User: I have a nanobody against a nucleotidyltransferase family protein from Azospira. How does the starting design sit?

Target: MTSPAPLIQEALPGGDFGPGDKRQQYRNRLCRERSAAAANRAVALLAEMGIKSRIFGPLTRNREDFSPGSGIDLCVFDENPLNGPEGPRYRDIMLAVSTAGEGLLIQVHFLSQLSPPLARTVQSTGLPRIN

Nanobody: QVQLQESGGGLVQPGGSLRLSCAASGFTFSNYNMRWYRQAPGEEREFVAFITMLGSFTNYADSVKGRFTISRDNGKNTLYLQMNSLKPEDTAVYFCVALDSSGTPSWGQGTQVTVSS

The two are predicted to dock like this:
């Protein structure tokens, strides 16, 4: 014997006194999805060039804390100076990341320019993909 | 819509040279890394050469290193492959390929290269 699932009609927009605005939660979720896709595209394009990169910052933390102001942080591993900010591939790197962003700004960081504590954090916890 | 049209193939004797072209339209050519692939009869498609959006980096299959040169002219929306010192094992249909940022390929129709005495 099965019962139909009850309709959830009492938690409506504008009348909900509970935590958070459902419209804002949906917008934040959508923003995170677009940001993750942009970051993933950037990592993939750089990988085509033989360039290692890792995502860090807000996209790698709690999904529920992400909002339009959170931003996208991508670290290019420039142990090979050809891939660094003074190297011959710099413009190709920046164009690839800009293209992957599809209108979203991806903040590019070079591993060689990060403070040592942040560099260690990115090396240990940076992600090649956001799910 | 991405359109890629290869040309420049033909019949050539071993040791000869050919220059392939790939005319691109329907997209912003300079925003794409570009590749050449080839396919011999009865074989899988095989990577030949790669070039970045602005040409600062190229890479080649070991079998063609030193003999083939990939290049591009973003002002003409054209990709090139200069093939020197051709060998019978270079006989294949050659394709230019553009991958979008999601990794989805768009292929040209291909141009036949035949190296035979």
């Amino acid at each position: 014997m099965t019962s139909p699932a009850p309709l959830i009609q009492e938690a409506l927009p504008g009348g909900d006194f509970g935590p958070g605005d459902k419209r804002q939660q949906y917008r934040n979720r959508l923003c995170r999805e677009r940001s993750a896709a942009a970051a993933n595209r950037a990592v993939a394009l750089l990988a085509e060039m033989g360039i290692k990169s890792r995502i860090f910052g807000p996209l790698t933390r709690n999904r529920e804390d992400f909002s339009p102001g959170s931003g996208i942080d991508l670290c290019v591993f420039d142990e090979n100076p050809l891939n660094g900010p003074e190297g011959p591939r710099y413009r190709d790197i920046m164009l690839a990341v800009s293209t992957a962003g599809e209108g979203l700004l991806i903040q590019v960081h070079f591993l060689s320019q990060l403070s040592p504590p942040l560099a260690r954090t990115v090396q240990s916890t940076g992600l090649p993909r956001i799910n | 819509q991405v359109q890629l049209q290869e040309s420049g193939g033909g019949l050539v004797q071993p040791g000869g040279s050919l220059r392939l072209s790939c005319a691109a339209s329907g997209f912003t050519f300079s925003n794409y890394n570009m590749r050449w692939y080839r396919q011999a009869p009865g074989e899988e498609r095989e990577f030949v050469a790669f070039i970045t959006m602005l040409g600062s980096f190229t890479n080649y299959a070991d079998s063609v290193k030193g003999r083939f040169t990939i290049s591009r002219d973003n002002g003409k929306n054209t990709l090139y492959l200069q093939m020197n010192s051709l060998k019978p094992e270079d006989t294949a249909v050659y394709f230019c390929v553009a991958l979008d940022s999601s990794g989805t390929p768009s292929w040209g129709q291909g141009t036949q290269v035949t190296v035979s005495s």

Expert: Every structure and outcome here is computed, and none has been measured. Numbering runs sequentially along each chain, without an antibody scheme.

The binder lies against two helical stretches of the target. Its CDR2 loop hydrogen-bonds to target Asp92 and packs around Met49, Arg89 and Leu95. Binder Asn33 and Arg35 meet target Glu48, while Ser101 in CDR3 reaches target Glu102.

User: In CDR2, Thr52 packs on target Met49 and hydrogen-bonds to Asp92. Is T52S predicted to bind more tightly or more loosely?

Expert: More tightly, so it becomes the parent sequence. Serine keeps both interactions. Binder Asn31 now touches target Thr99, Met53 reaches target Leu45, and the Gly55 backbone bonds to target Asp92. Shedding a methyl group may let the loop settle closer.

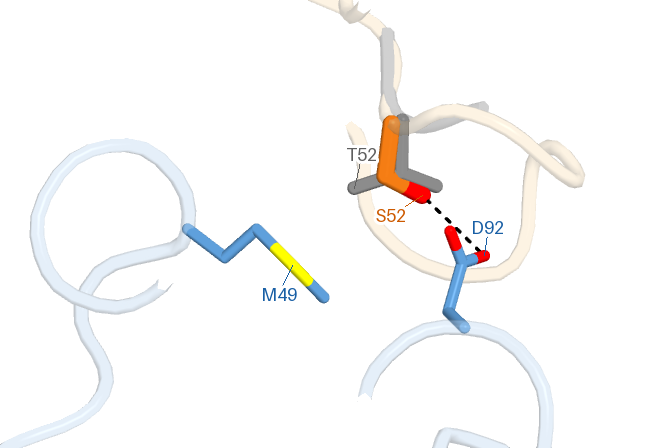
T52S beside target Met49 and Asp92, with the old side chain gray, the new one orange and target residues blue. These views use one predicted model apiece and draw its polar contacts as dashes; the text goes by what most predictions agree on, which may be fewer bonds.

User: Phe50 rests on target Glu48 and Met49, with Ser52 nearby. Is predicted binding preserved with F50W plus S52Y?

Expert: No, it falls sharply, and no reliable pose emerges. Two larger side chains probably crowd the interface, though neither can be blamed individually.

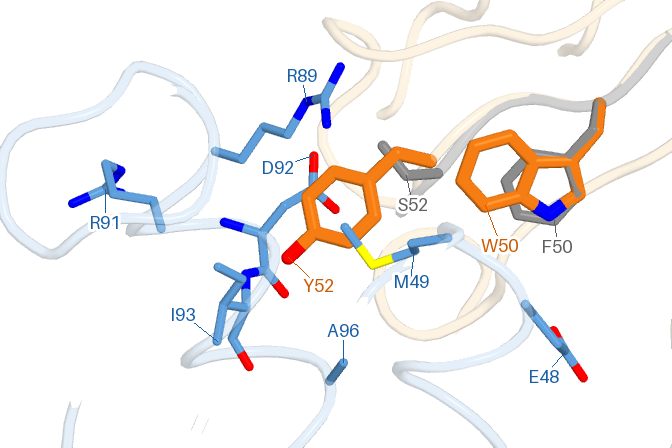
F50W and S52Y overlaid on the parent pose, near target Glu48, Met49 and Asp92.

User: Leu99 in the binder's CDR3 only grazes target Glu48. Any predicted penalty from L99R?

Expert: None; it's a bonus, and the change is kept. Arginine forms a salt bridge with Glu48, which likely outweighs binder Asn31 losing touch with target Thr99.

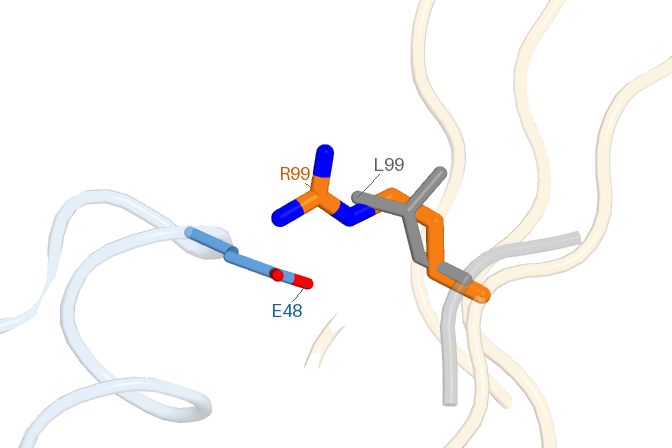
L99R beside target Glu48.

User: Leu54 in CDR2 packs on target Arg91, Asp92 and Leu95, and its backbone bonds to Asp92. Would L54I be a gain or a loss?

Expert: A predicted loss. Isoleucine keeps the same contacts, so they don't explain it. Branching nearer the backbone may suit this loop less well.

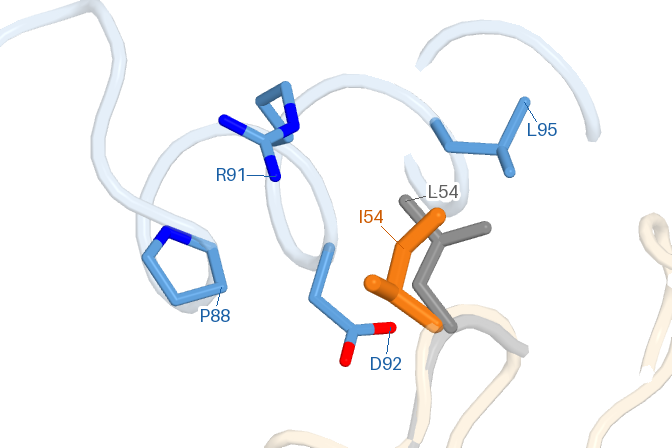
L54I among target Arg91, Asp92 and Leu95.

User: Ser56 in CDR2 lies against target Arg89 and hydrogen-bonds to Asp92 and the Pro88 backbone. Is binding expected to be better with S56P?

Expert: No, far worse, with no dependable pose. Proline has neither a hydroxyl nor a backbone NH, so it probably dismantles those bonds.

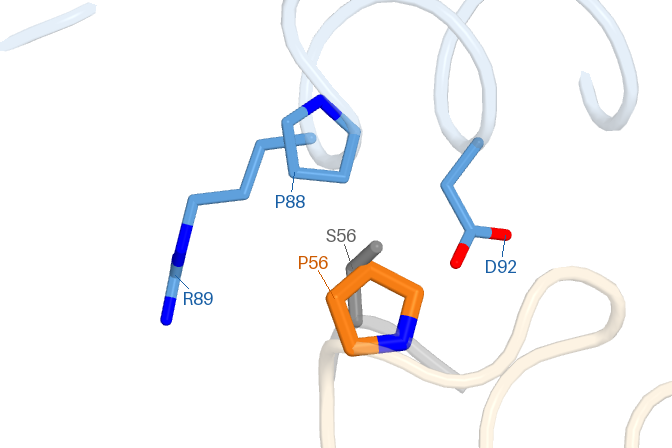
S56P overlaid on the parent pose, near target Pro88, Arg89 and Asp92.

User: Its neighbor Phe57 covers target Met49, Ile51, Arg89, Asp92 and Ile93. Should F57V be considered a downgrade?

Expert: Yes, a predicted downgrade. Valine retains only Met49 and Arg89. Nearby contacts shuffle too: binder Asn59 gains a bond to the target's Glu48 backbone, while Asn33 loses its bond to Glu48. Valine seems too small to span this patch.

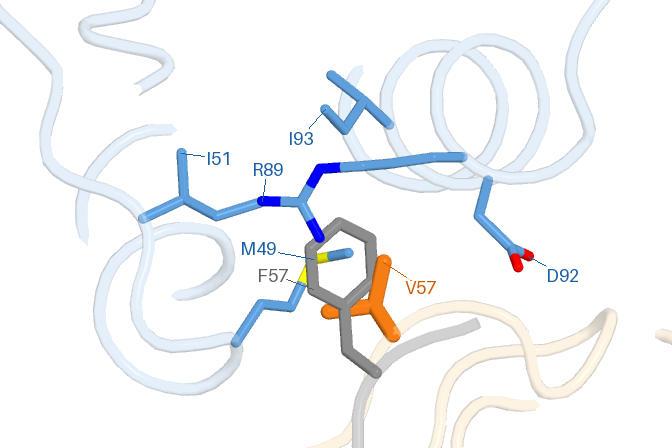
F57V near target Met49, Ile51, Arg89, Asp92 and Ile93.

User: Back at Leu54, against target Arg91, Asp92 and Leu95, is L54V tighter or looser than the parent sequence?

Expert: Looser, in the prediction. Valine no longer reaches Leu95, and binder Ser56 and Phe57 lose some packing. Both leucine's length and its shape appear to matter.

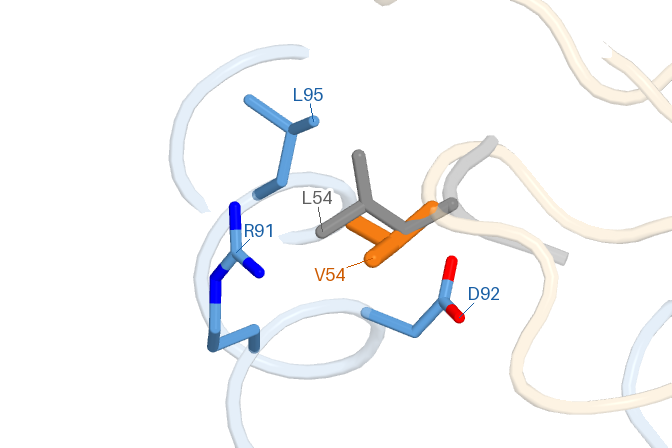
L54V beside target Arg91, Asp92 and Leu95.

User: Asn33 in CDR1 hydrogen-bonds to target Glu48. Does binding hold up with N33I?

Expert: No, predicted binding is reduced. Isoleucine gives up the bond and touches only target Leu45, apparently too little compensation.

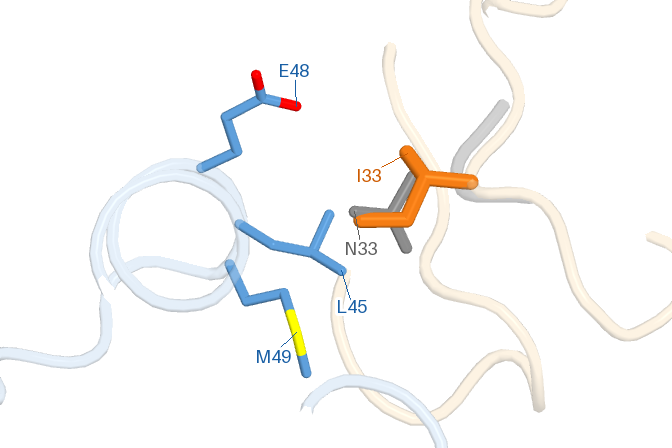
N33I near target Leu45, Glu48 and Met49.

User: In CDR1, Ser30 brushes target Leu95 and Arg35 forms a salt bridge with Glu48. Is there a penalty for S30W with R35Y?

Expert: Yes, a large predicted one, leaving no trustworthy pose. Tyrosine cannot supply the salt bridge, a plausible cause, but the bulky tryptophan could also contribute.

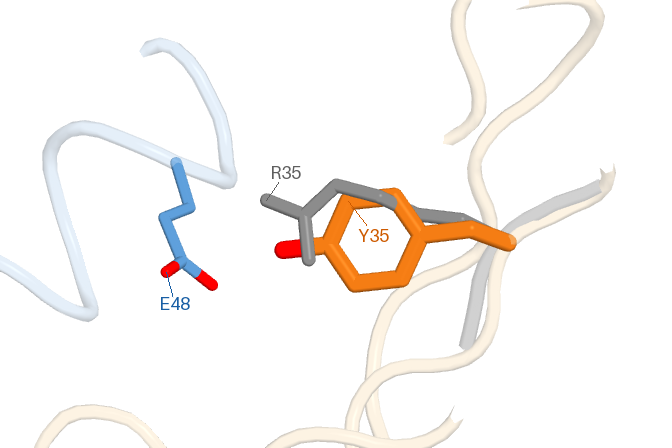
R35Y overlaid on the parent pose, beside target Glu48.

User: Would L54D, replacing the leucine that lies on target Asp92 and Leu95, be a gain or a loss?

Expert: A heavy predicted loss, with no clear placement of the binder. Aspartate removes hydrophobic surface and likely repels Asp92.

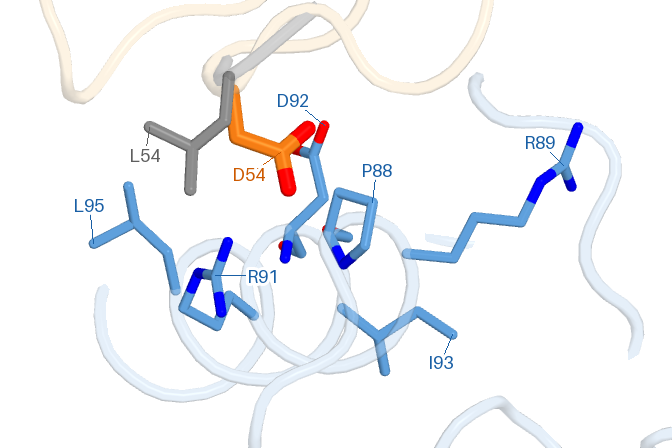
L54D overlaid on the parent pose, near target Arg91, Asp92 and Leu95.

User: Does the binder do better with L54F at that same contact?

Expert: No, it is predicted to bind much worse, and its pose is uncertain. The ring may be too bulky here, so hydrophobicity alone seems insufficient.

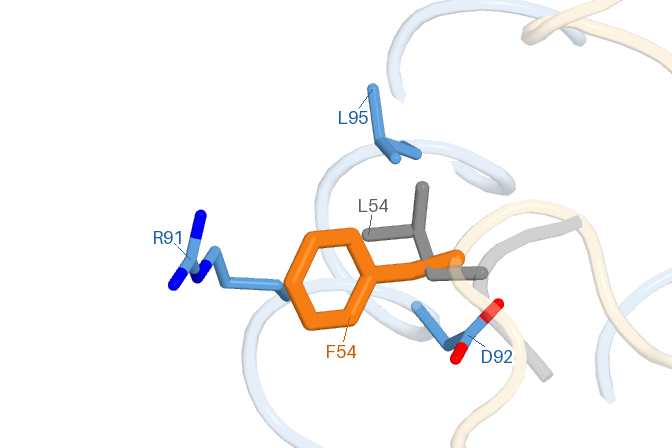
L54F near target Arg91, Asp92 and Leu95.

User: Leu54 also has that backbone bond to target Asp92. Does L54P count as a downgrade?

Expert: Yes, a steep one in the prediction, without a credible pose. Proline cannot donate a backbone hydrogen bond and may distort the loop.

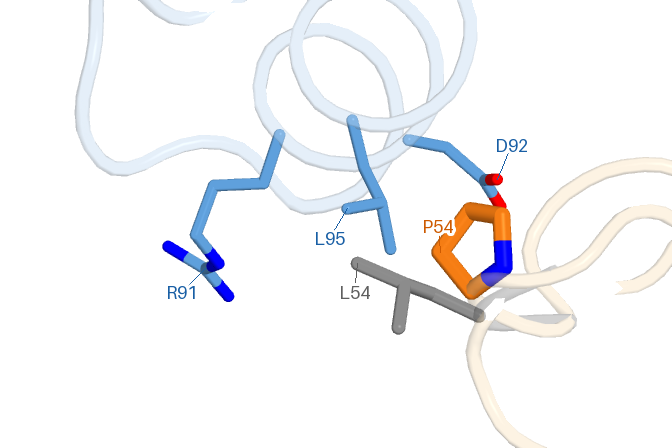
L54P overlaid on the parent pose, near target Arg91, Asp92 and Leu95.

User: N33Q lengthens the side chain that bonds to target Glu48. Tighter or looser?

Expert: Predicted to be looser. Glutamine bonds to the target's Leu45 backbone instead, while binder Ser56 loses target Pro88 and Phe57 loses Ile51 and Ile93. The new bond may nudge CDR2 out of place.

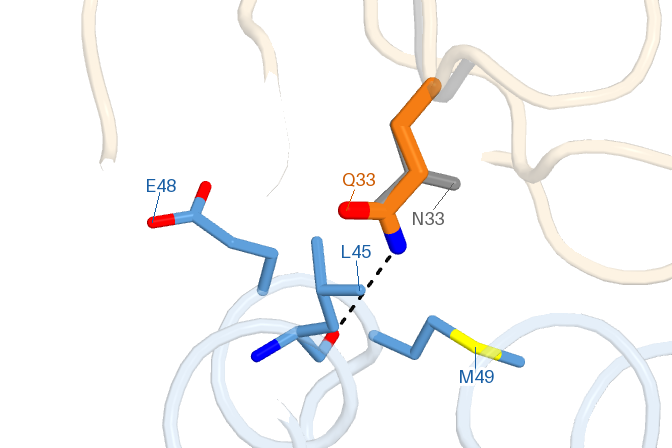
N33Q near target Leu45, Glu48 and Met49.

User: Asn31 in CDR1 lightly touches target Leu95 and Thr99. Is binding preserved with N31S?

Expert: Yes, predicted binding is essentially preserved, and the parent sequence stays as it is. Serine still skims Thr99, and such a peripheral contact probably contributes little.

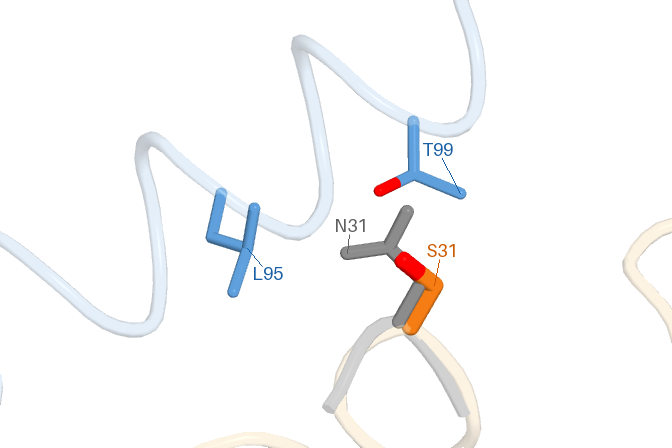
N31S near target Leu95 and Thr99.

User: Any penalty from N33D, again at the residue bonded to target Glu48?

Expert: Yes, a severe predicted penalty, with no convincing pose. Aspartate is shaped like asparagine, which points to charge repulsion from Glu48.

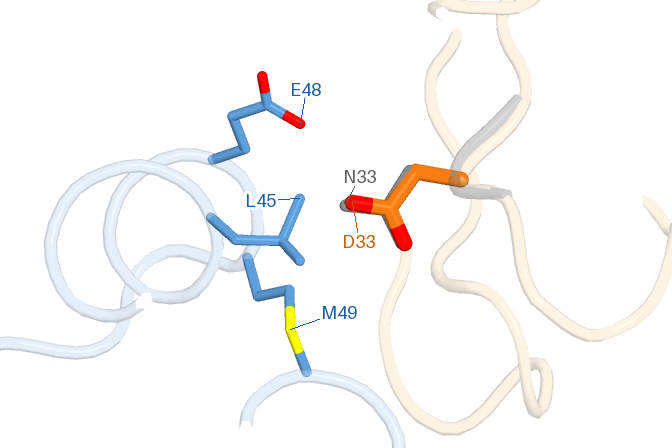
N33D overlaid on the parent pose, near target Leu45, Glu48 and Met49.

User: Asn33 and Arg35 both engage target Glu48. Would N33A with R35Y be a gain or a loss?

Expert: A major predicted loss, and the pose is unresolved. Neither original interaction with Glu48 can survive, which probably matters, but the two effects can't be separated.

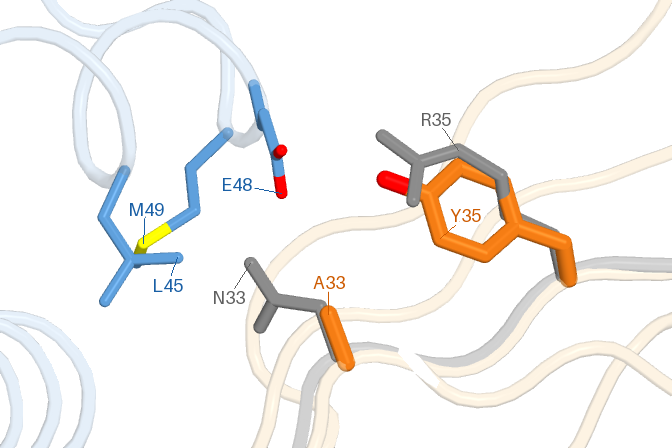
N33A and R35Y overlaid on the parent pose, near target Leu45, Glu48 and Met49.

User: Asn33 has its bond to target Glu48, while Pro105 in CDR3 has no lasting target contact. Is binding better with N33L plus P105R?

Expert: Yes, it is predicted to be better, and both changes enter the parent sequence. Leu33 packs on target Leu45, Glu48 and Met49, a broader fit than isoleucine managed. Binder Arg99 adds packing on Glu48, and Asn31 and Ser101 touch target Thr99. Arg105 makes no lasting contact either, so leucine is the likelier cause, but no variant isolates it.

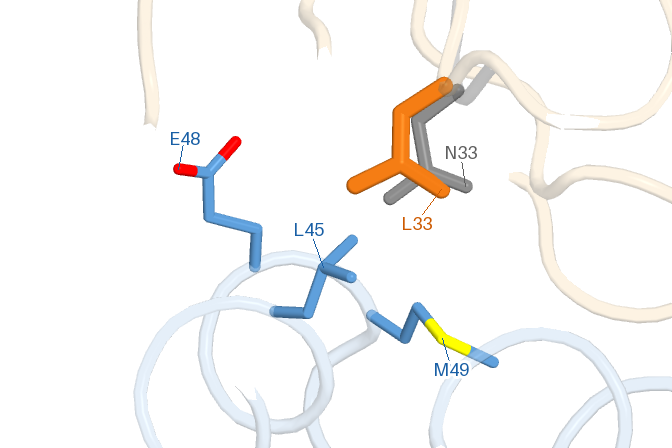
N33L against target Leu45, Glu48 and Met49.

User: Arg35 still has its salt bridge to target Glu48. Should R35E be considered a downgrade?

Expert: Yes, a large predicted downgrade. Glu35 sits close to Glu48, presumably turning attraction into repulsion, and binder Met53 loses contact with target Leu45.

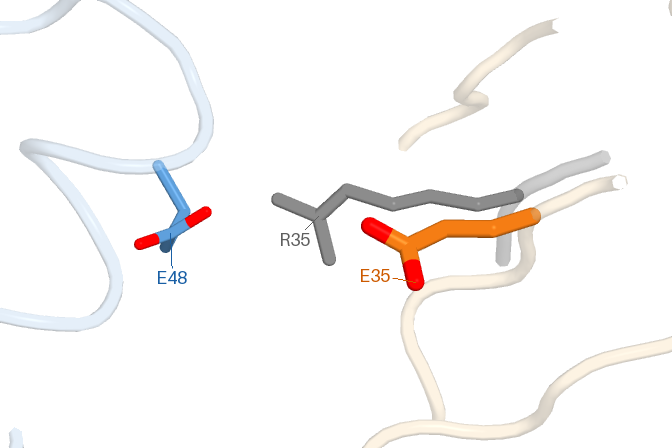
R35E beside target Glu48.

User: Which design comes out best, and what does this target want?

Expert: The best carries T52S, L99R, N33L and P105R. It is predicted to bind far better than the start, with a confidently modelled interface.

Final sequence: QVQLQESGGGLVQPGGSLRLSCAASGFTFSNYLMRWYRQAPGEEREFVAFISMLGSFTNYADSVKGRFTISRDNGKNTLYLQMNSLKPEDTAVYFCVARDSSGTRSWGQGTQVTVSS

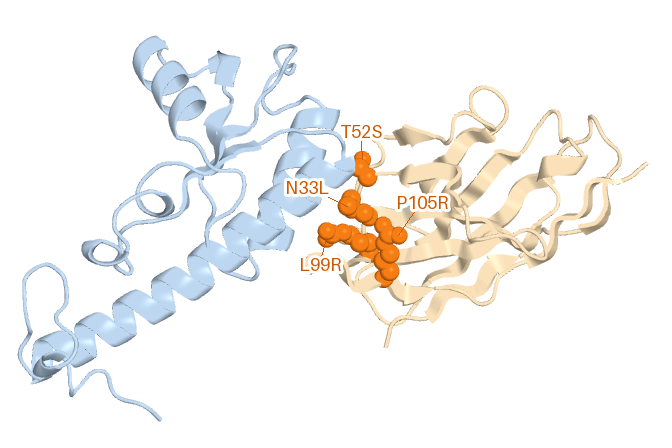
The final complex, with the target pale blue, the binder pale orange and side chains that differ from the start as orange spheres.

The predictions favor a binder built around two acidic target residues. Glu48 suits positive partners, supplied by binder Arg35 and Arg99. Asp92 suits hydrogen bonds from the CDR2 backbone and the small hydroxyl side chains of Ser52 and Ser56.

Around these, the predictions favor closely fitted hydrophobic groups on the binder: Leu54 against target Leu95, Phe57 across Met49, Ile51 and Ile93, and probably Leu33 against Leu45 and Met49. Binder position 31 appears more forgiving.

They disfavor acidic side chains at binder positions 33, 35 and 54, proline at 54 or 56, and enlarging 50 and 52 together. Similar chemistry is no guarantee either, since isoleucine, valine and phenylalanine all fall short of leucine at 54, as valine does of phenylalanine at 57.